# Fitting a minibinder to a Shewanella type III secretion protein

Target sequence: MMASSLVTSDIEMLKRLLVIRQVKQDKLRRQLAQCRQVSKQQVHKSLQMQAERHELVVKLEQQVLPLQALSPGELVQFKLMLAKGYQQERALAEGLVTLKHEADELALTMETLIKDIQQLSKDQEKLKAVFDE

Starting binder sequence: SDEERAAIRAKYEAEKKAAREEFHAELSKKYPPDKPGAKEAFRQADELFDVQYGLRPDLGLRRLDEAERRRR

This is the structural model for those sequences.
């Protein structure tokens, strides 16, 4: 009699609660999808930067020194070219560290979203089971 | 570890020494001791080599440092 004593207003309130929880779950799923897209972009950018850095390192380590005397002006320009190359390598190395840090933070955010979505799914199934009885 | 860093540093210093000797050998073919301009050519070569290797990264040590930084 208790289960069969539910009035129409009680049933409508429970159905409204199901809708509200579904909307929240859908919002979290959209947020997770956005995070996954950003994560893919970060992976792609990291691979590009790693390749660029590798090519630059190979070029710098293969740099041939002149086998002849240079003018004072030529000597200064050659030294500046060397310094610029190694400065560029350092900038790429530091950028990769920053990108890794950002990726780790995003991974933690995605883990939280996954756990929250899983908990909402469990809560929703319990509520739906009440209607089946 | 300290042993890993010492081994990487020793390898880098050996490669640096070998590269310097190889460059001097090539320069000696072009500038025998009696040739005019030989002293200036070797002086500039040593200067440029010191600049290049003072700026050149030790990639092994940098890779180890980067891996340790990631764990923090």
């Amino acid at each position: 009699m208790m289960a069969s004593s539910l009035v129409t207003s009680d049933i409508e309130m429970l159905k409204r609660l199901l809708v509200i929880r579904q909307v929240k779950q859908d919002k979290l799923r959209r947020q997770l999808a956005q995070c996954r897209q950003v994560s893919k972009q970060q992976v792609h950018k990291s691979l590009q930067m790693q390749a660029e850095r590798h090519e630059l390192v190979v070029k710098l380590e293969q740099q041939v020194l002149p086998l002849q005397a240079l003018s004072p002006g030529e000597l200064v320009q050659f030294k500046l070219m060397l310094a610029k190359g190694y400065q560029q390598e350092r900038a790429l190395a530091e950028g990769l560290v920053t990108l890794k840090h950002e990726a780790d933070e995003l991974a933690l955010t995605m883990e939280t979203l996954i756990k929250d979505i899983q908990q909402l799914s469990k809560d929703q199934e319990k509520l739906k089971a009440v209607f089946d009885e | 570890s300290d042993e890993e860093r010492a081994a990487i540093r020793a390898k880098y210093e050996a490669e640096k020494k070998a590269a310097r000797e190889e460059f001097h050998a090539e320069l000696s073919k072009k500038y025998p001791p009696d040739k005019p301009g030989a002293k200036e050519a070797f002086r500039q070569a040593d200067e440029l080599f010191d600049v290049q290797y003072g700026l050149r990264p030790d990639l092994g040590l940098r890779r180890l440092d980067e891996a340790e930084r990631r764990r923090r």

The target is a type III secretion protein from Shewanella, possibly a single domain of it. Its site combines a loop bearing Leu65, Pro66 and Leu67 with helices where Leu82 and Tyr86 lie among charged residues such as Arg53, Glu61 and Lys79. The 72-residue binder meets the loop with its first helix and runs its second helix along the site.

None of these binders has been made or assayed, so every structure and outcome is a prediction. Mutations always refer to the binder, and each design is compared with the current lead, initially the starting sequence.

## Along the second helix

Binder Glu66 forms a salt bridge with target Arg53. Is complex formation favoured or disfavoured by p.Glu66Phe?

It is predicted to be disfavoured, and the mutation is dropped. The variant cannot be placed reliably on the target, so loss of the charge pair is only a plausible cause.

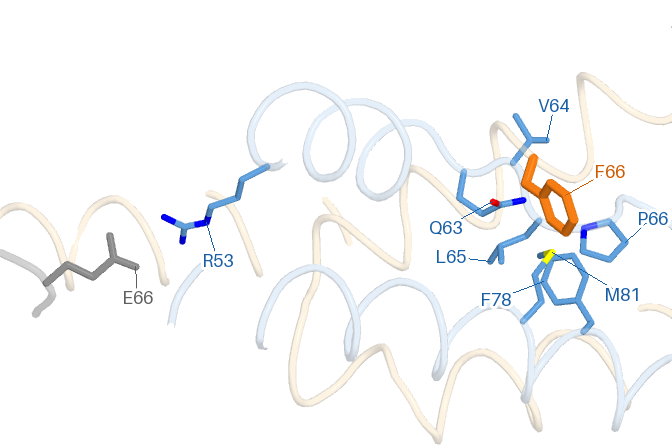
The p.Glu66Phe variant is laid onto the lead's pose, with the old side chain gray, the new one orange and target residues, including Arg53 and Phe78, blue. Each close-up shows one of several predicted models, with close polar atoms joined by dashes; a bond that most other predictions lack is treated as absent in the text.

Binder Arg69 just brushes target Val97. How does p.Arg69Leu affect recognition of the target?

Predicted recognition suffers, and the lead stands. Leucine might seem a natural partner for valine, but no dependable arrangement emerges to explain the result.

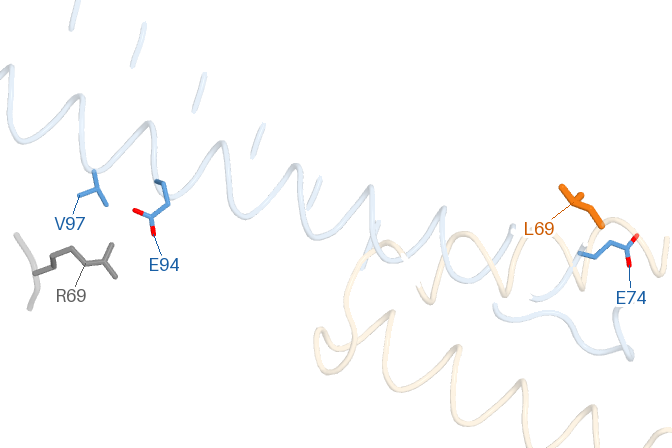
The p.Arg69Leu variant is laid onto the lead's pose, with target Glu74, Glu94 and Val97.

Binder Gln44 lies against target Ala69 and Leu70 and hydrogen-bonds to the latter's backbone, while binder Asp58 has no lasting target contact. Is p.Gln44Asn/p.Asp58Glu expected to increase affinity?

No; essentially no change is expected, and neither mutation is kept. Binder Asn44 retains the backbone bond and touches target Leu75, while binder Glu58 stays unengaged. Binder Arg62 also meets target Arg90, and binder Arg63 pairs with target Glu61. Both mutations preserve their functional groups, which may be why they are tolerated.

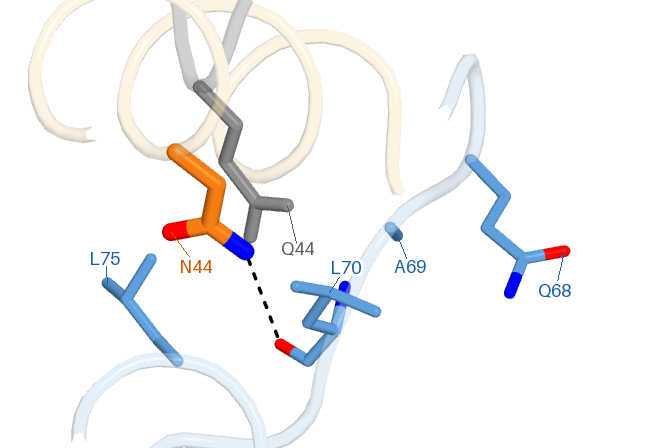
The p.Gln44Asn mutation is shown with target Gln68, Ala69, Leu70 and Leu75.

Binder Leu59 rests on target Val57, whereas binder Arg63 has no regular partner. Does p.Leu59Ala/p.Arg63Lys weaken the interaction?

Yes, the modelled interaction weakens, and the pair is set aside. The binding geometry is uncertain. Lost hydrophobic contact could contribute, but the two mutations cannot be judged separately.

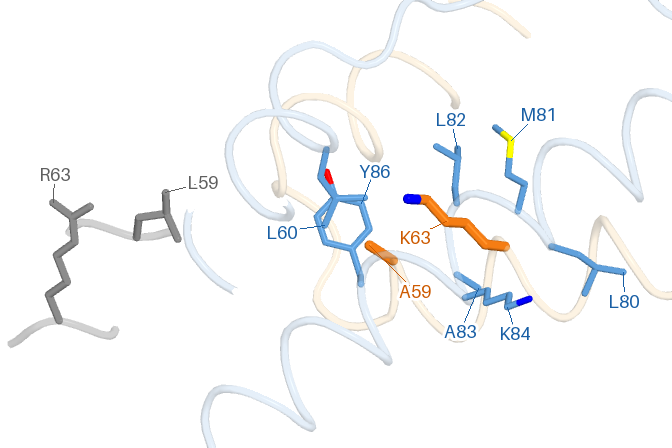
The p.Leu59Ala/p.Arg63Lys variant is laid onto the lead's pose, with target residues including Leu60, Leu82 and Tyr86.

Imagine a binder that differs from the current lead only by p.Gln44Asn/p.Arg63Lys/p.Glu66Phe. This alters the amide bonded to target Leu70, an unengaged arginine and the partner of target Arg53. How would its affinity compare?

Its computed affinity is lower, so the lead remains. There is no trustworthy complex to inspect, although the decline resembles that seen with p.Glu66Phe alone.

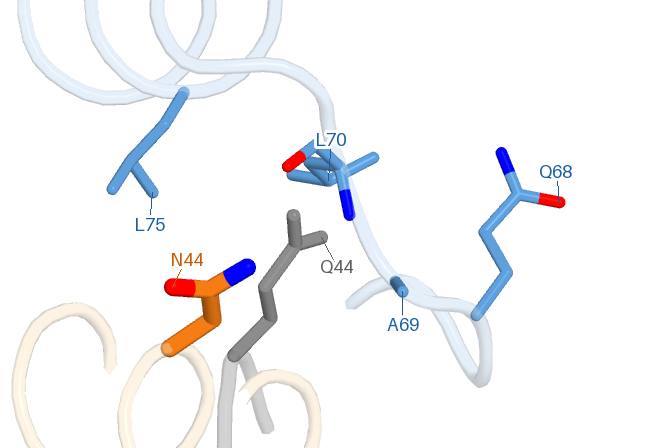
The p.Gln44Asn mutation appears beside target Gln68, Ala69, Leu70 and Leu75.

## The middle of the interface

Binder Leu48, in the second helix, nestles among target Leu65, Pro66, Leu75, Phe78 and Lys79. Is complex formation favoured or disfavoured by p.Leu48Phe?

The prediction is that it is disfavoured, and leucine stays. The variant finds no well-defined placement. A rigid aromatic ring may be too bulky for a hollow that leucine already fills.

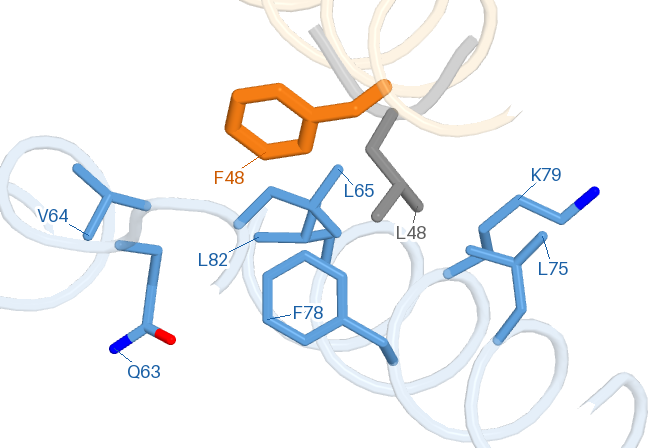
The p.Leu48Phe mutation is shown among target Leu65, Leu75, Phe78, Lys79 and Leu82.

Binder Pro57 sits within the second helix against target Tyr86. Binder Gln44 bonds to the target's Leu70 backbone, and binder Arg63 lacks a steady contact. What does p.Gln44Asn/p.Pro57Leu/p.Arg63Lys do to recognition?

Predicted recognition improves greatly, and this design becomes the current lead. Binder Asn44 keeps the backbone bond and meets target Leu75, while binder Lys63 skims target Arg53, Val57 and Glu61. The new Leu57 makes no persistent contact. Binder Tyr31 gains target Ala69, and binder Arg56 leaves target Tyr86.

These contacts hardly explain so large a gain. Proline lacks the backbone NH needed for helical hydrogen bonding, so replacing it may steady the helix, though no design isolates that mutation.

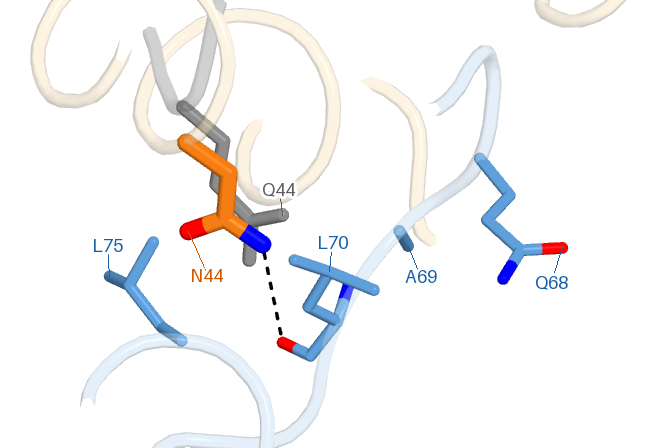
The p.Gln44Asn mutation is drawn with target Gln68, Ala69, Leu70 and Leu75.

Binder Gln52 hydrogen-bonds to the backbone of target Gln63 and touches target Leu65, while binder Leu55 lies on target Leu82 and Tyr86. Is p.Gln52Gly/p.Leu55Met expected to increase affinity?

No; a decrease is expected, and both are discarded. Binder Met55 keeps leucine's partners and adds target Ala83, but binder Gly52 only grazes target Leu82 and Tyr86. Binder Arg56 takes over the bond to target Gln63, and binder Lys30 loses its bond to the target's Leu67 backbone. Glycine may cost both packing and helix stability, although methionine could share the blame.

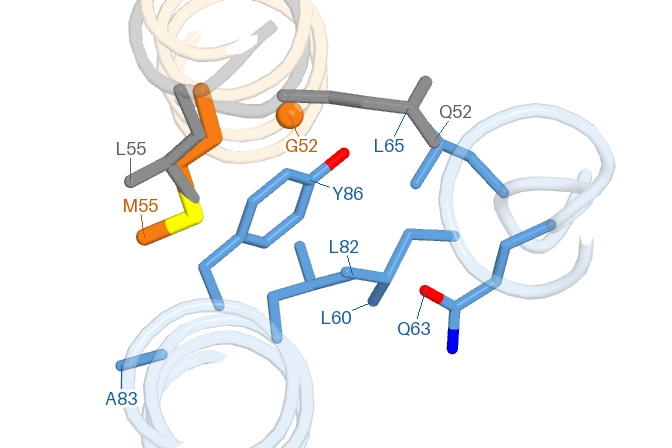
The p.Gln52Gly/p.Leu55Met pair is shown with target Gln63, Leu65, Leu82, Ala83 and Tyr86.

## Around target Arg53 and Tyr86

In the current lead, binder Glu66 still pairs with target Arg53. Does p.Glu66Phe weaken the interaction in this setting?

Yes, it is predicted to weaken it, and glutamate stays. The ring makes only glancing contact with target Arg53, while binder Arg56 gains a bond to the target's Gln63 backbone. A salt bridge seems to be surrendered for very little packing.

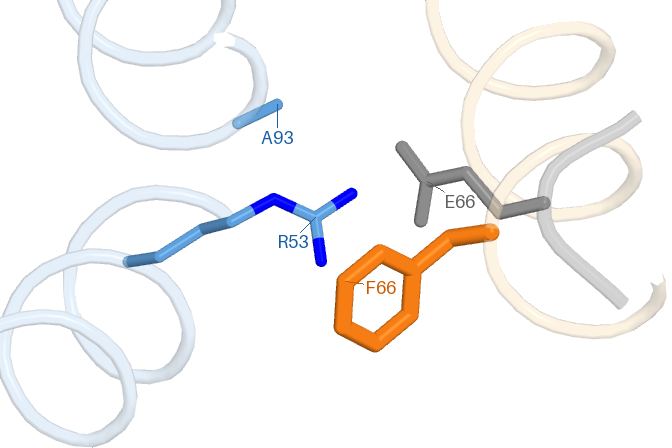
The p.Glu66Phe mutation is shown with target Arg53 and Ala93.

Binder Leu59 now contacts target Val57, Tyr86 and Glu89. Imagine a version differing only by p.Leu59Ala. How would its affinity compare?

Its predicted affinity is higher, making it the current lead. Alanine retains contact with target Tyr86. Binder Tyr12, in the first helix, gains a hydrogen bond to target Glu61, while binder Asp58 loses a salt bridge to target Arg90.

A smaller side chain may let the helices settle closer together. Binder Ala59 and Lys63 fare poorly in the earlier design that retains Gln44 and Pro57, so the benefit appears to depend on the surrounding helix.

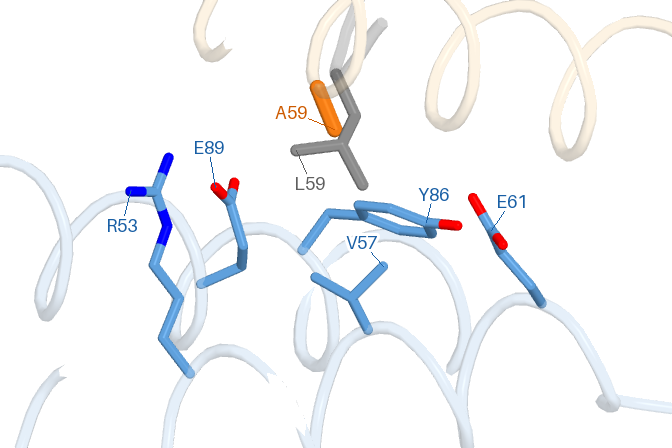
The p.Leu59Ala mutation appears with target Arg53, Val57, Glu61, Tyr86 and Glu89.

Binder Glu66 retains its salt bridge to target Arg53, and binder Arg70, a turn further along, has no stable partner. Is complex formation favoured or disfavoured by p.Glu66Phe/p.Arg70Ala?

It is favoured in the model, and both mutations join the current lead. Binder Phe66 now lies against target Gln50, Leu96 and Val97, and binder Ala70 brushes target Lys100. Binder Val51 and Leu55 gain target Leu82 and Ala83, respectively. Target Arg53 hydrogen-bonds to the binder's Ala59 backbone and no longer sits near the like charge of binder Arg62.

The ring apparently finds a largely hydrophobic patch that repays the lost salt bridge. Alanine at binder position 59, 70 or both may permit this fit, since the earlier Phe66 designs have neither.

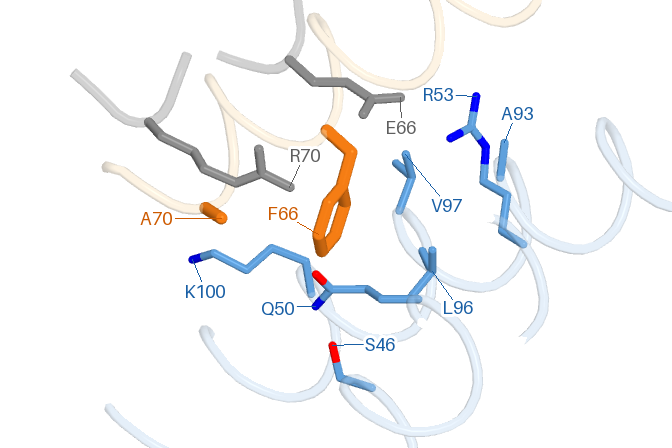
The p.Glu66Phe/p.Arg70Ala pair is shown with target Gln50, Arg53, Leu96, Val97 and Lys100.

## Against the target loop

Binder Phe23, in the first helix, covers target Leu65, Pro66 and Leu67. Binder Gln52 engages the target's Gln63 backbone and Leu65, and the binder's terminal Arg72 grazes target Lys100. How does p.Phe23Ala/p.Gln52Ser/p.Arg72Gln affect recognition?

Predicted recognition looks essentially the same, so the lead is retained. Binder Ala23 keeps only target Leu67, binder Ser52 lightly touches target Leu65 and Leu82, and binder Gln72 still grazes target Lys100. Binder Ala41 gains target Gln68, while binder Tyr31 and Leu48 lose target Ala69 and Leu65, respectively. The thinner contacts do not explain the tie, but they suggest that these larger side chains are not essential.

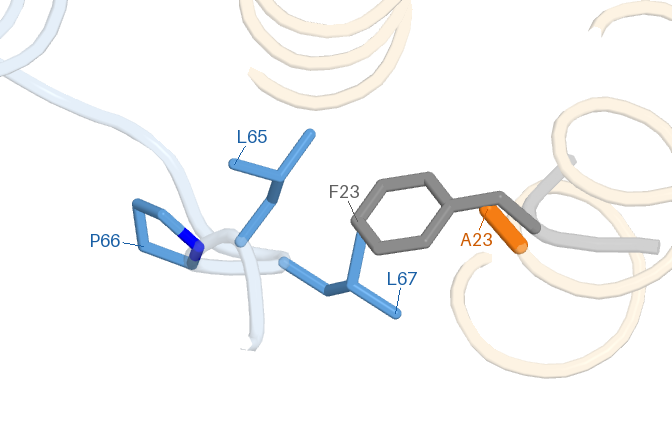
The p.Phe23Ala mutation is shown with target Leu65, Pro66 and Leu67.

Binder Phe49 leans on target Leu65 from the second helix. Is p.Phe49Leu expected to increase affinity?

No; little change is expected, and phenylalanine stays. Leucine reaches the same partner, although binder Tyr31 loses its packing against target Ala69. Hydrophobic contact seems sufficient here, with or without a ring.

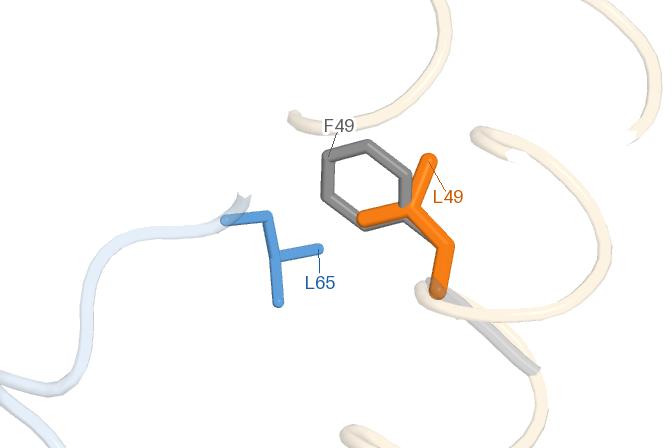
The p.Phe49Leu mutation appears beside target Leu65.

## Across the target helices

Binder Ala59 touches target Tyr86 and Glu89, and its backbone hydrogen-bonds to target Arg53. Does p.Ala59Gly weaken the interaction?

Yes, the predicted interaction is far weaker, and alanine is kept. Glycine holds no steady contact. Binder Tyr12, Arg62 and Lys63 lose target Glu61, Ala93 and Arg53, respectively, although binder Arg56 regains target Tyr86. Alanine's methyl group probably provides both a snug fit and helical stability.

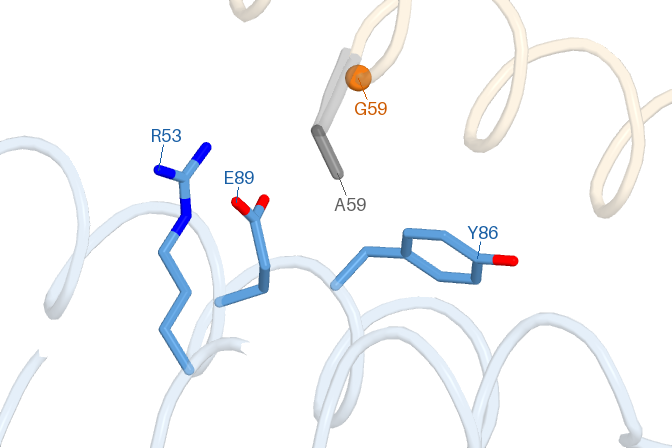
The p.Ala59Gly mutation is shown with target Arg53, Tyr86 and Glu89.

Binder Asn44 bonds to the target's Leu70 backbone and touches its Leu75, while binder Arg56 lies along target Glu61 and bonds to its backbone. Imagine a version carrying p.Asn44Glu/p.Arg56Tyr. How would its affinity compare?

Its computed affinity is much lower, and neither mutation is adopted. No reliable binding geometry emerges. Glutamate cannot donate a side-chain hydrogen bond as an amide can, and tyrosine removes a positive charge beside target Glu61, so either could be responsible.

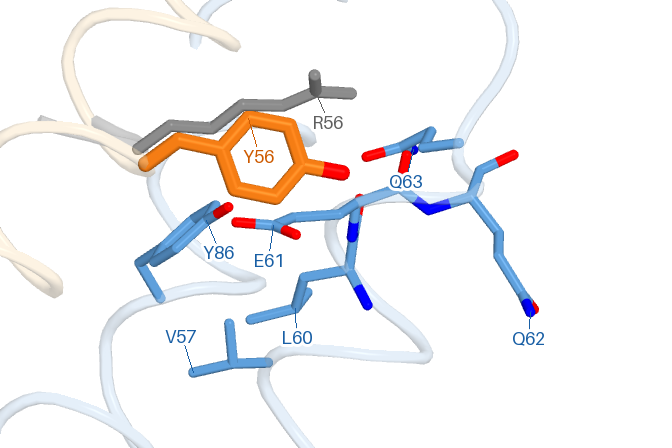
The p.Arg56Tyr mutation is laid onto the lead's pose, with target residues including Val57, Glu61, Gln63 and Tyr86.

Binder Glu47 forms a salt bridge with target Lys79, and binder Ala59 sits among target Arg53, Tyr86 and Glu89. Is complex formation favoured or disfavoured by p.Glu47Asp/p.Ala59Val?

It is predicted to be disfavoured, leaving the lead unchanged. Binder Asp47 preserves the salt bridge. Binder Val59 touches target Val57, Tyr86 and Glu89 but loses the backbone bond to target Arg53, which again lies near binder Arg62. Binder Tyr12, Val51 and Leu55 lose target Glu61, Leu82 and Ala83, respectively. Branched valine may wedge the helices apart, though its effect is not isolated.

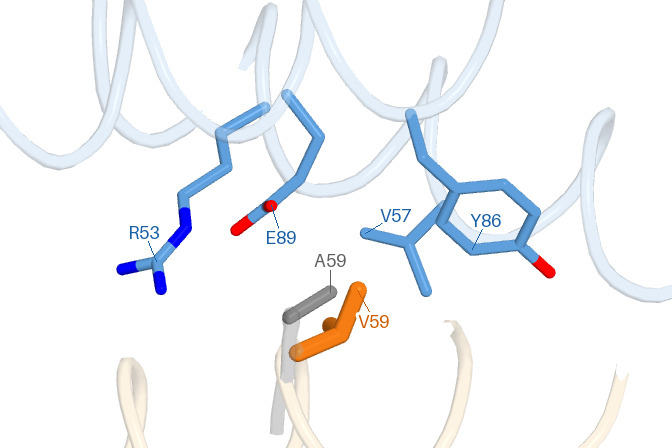
The p.Ala59Val mutation is shown with target Arg53, Val57, Tyr86 and Glu89.

## The whole interface

The best design carries p.Gln44Asn/p.Pro57Leu/p.Leu59Ala/p.Arg63Lys/p.Glu66Phe/p.Arg70Ala. It is predicted to bind far better than the start, with a confidently modelled interface.

Its sequence is: SDEERAAIRAKYEAEKKAAREEFHAELSKKYPPDKPGAKEAFRNADELFDVQYGLRLDAGLRKLDFAERARR

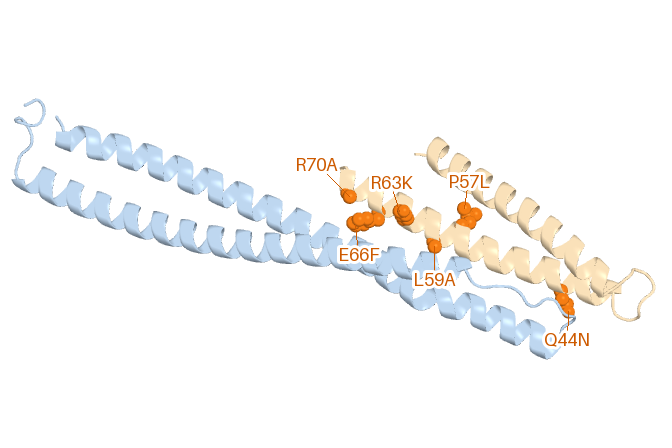
The final complex shows the target in pale blue and the binder in pale orange, with side chains that differ from the start as orange spheres.

Around the target loop, the predictions favour an amide at binder position 44 for the target's Leu70 backbone, and leucine at binder position 48 for the hydrophobic hollow. Binder positions 23 and 49 tolerate smaller nonpolar residues, and 52 tolerates serine. Along the target helices, the best design retains binder Glu47 opposite target Lys79, binder Leu55 against target Leu82 and Tyr86, and binder Arg56 beside target Glu61.

Further along the binder, the predictions favour Leu57 in combination with Asn44 and Lys63, and on that background alanine at 59. Binder Phe66 suits the target's Leu96 and Val97 patch, but only in the designs that also have alanine at 70 and descend from the Ala59 lead.

The predictions argue against phenylalanine at binder position 48, glycine at 59, and giving up the salt bridge at 66 without packing to replace it. Less certainly, because they come in combinations, they also disfavour binder Glu44, Gly52, Met55, Tyr56 and Val59.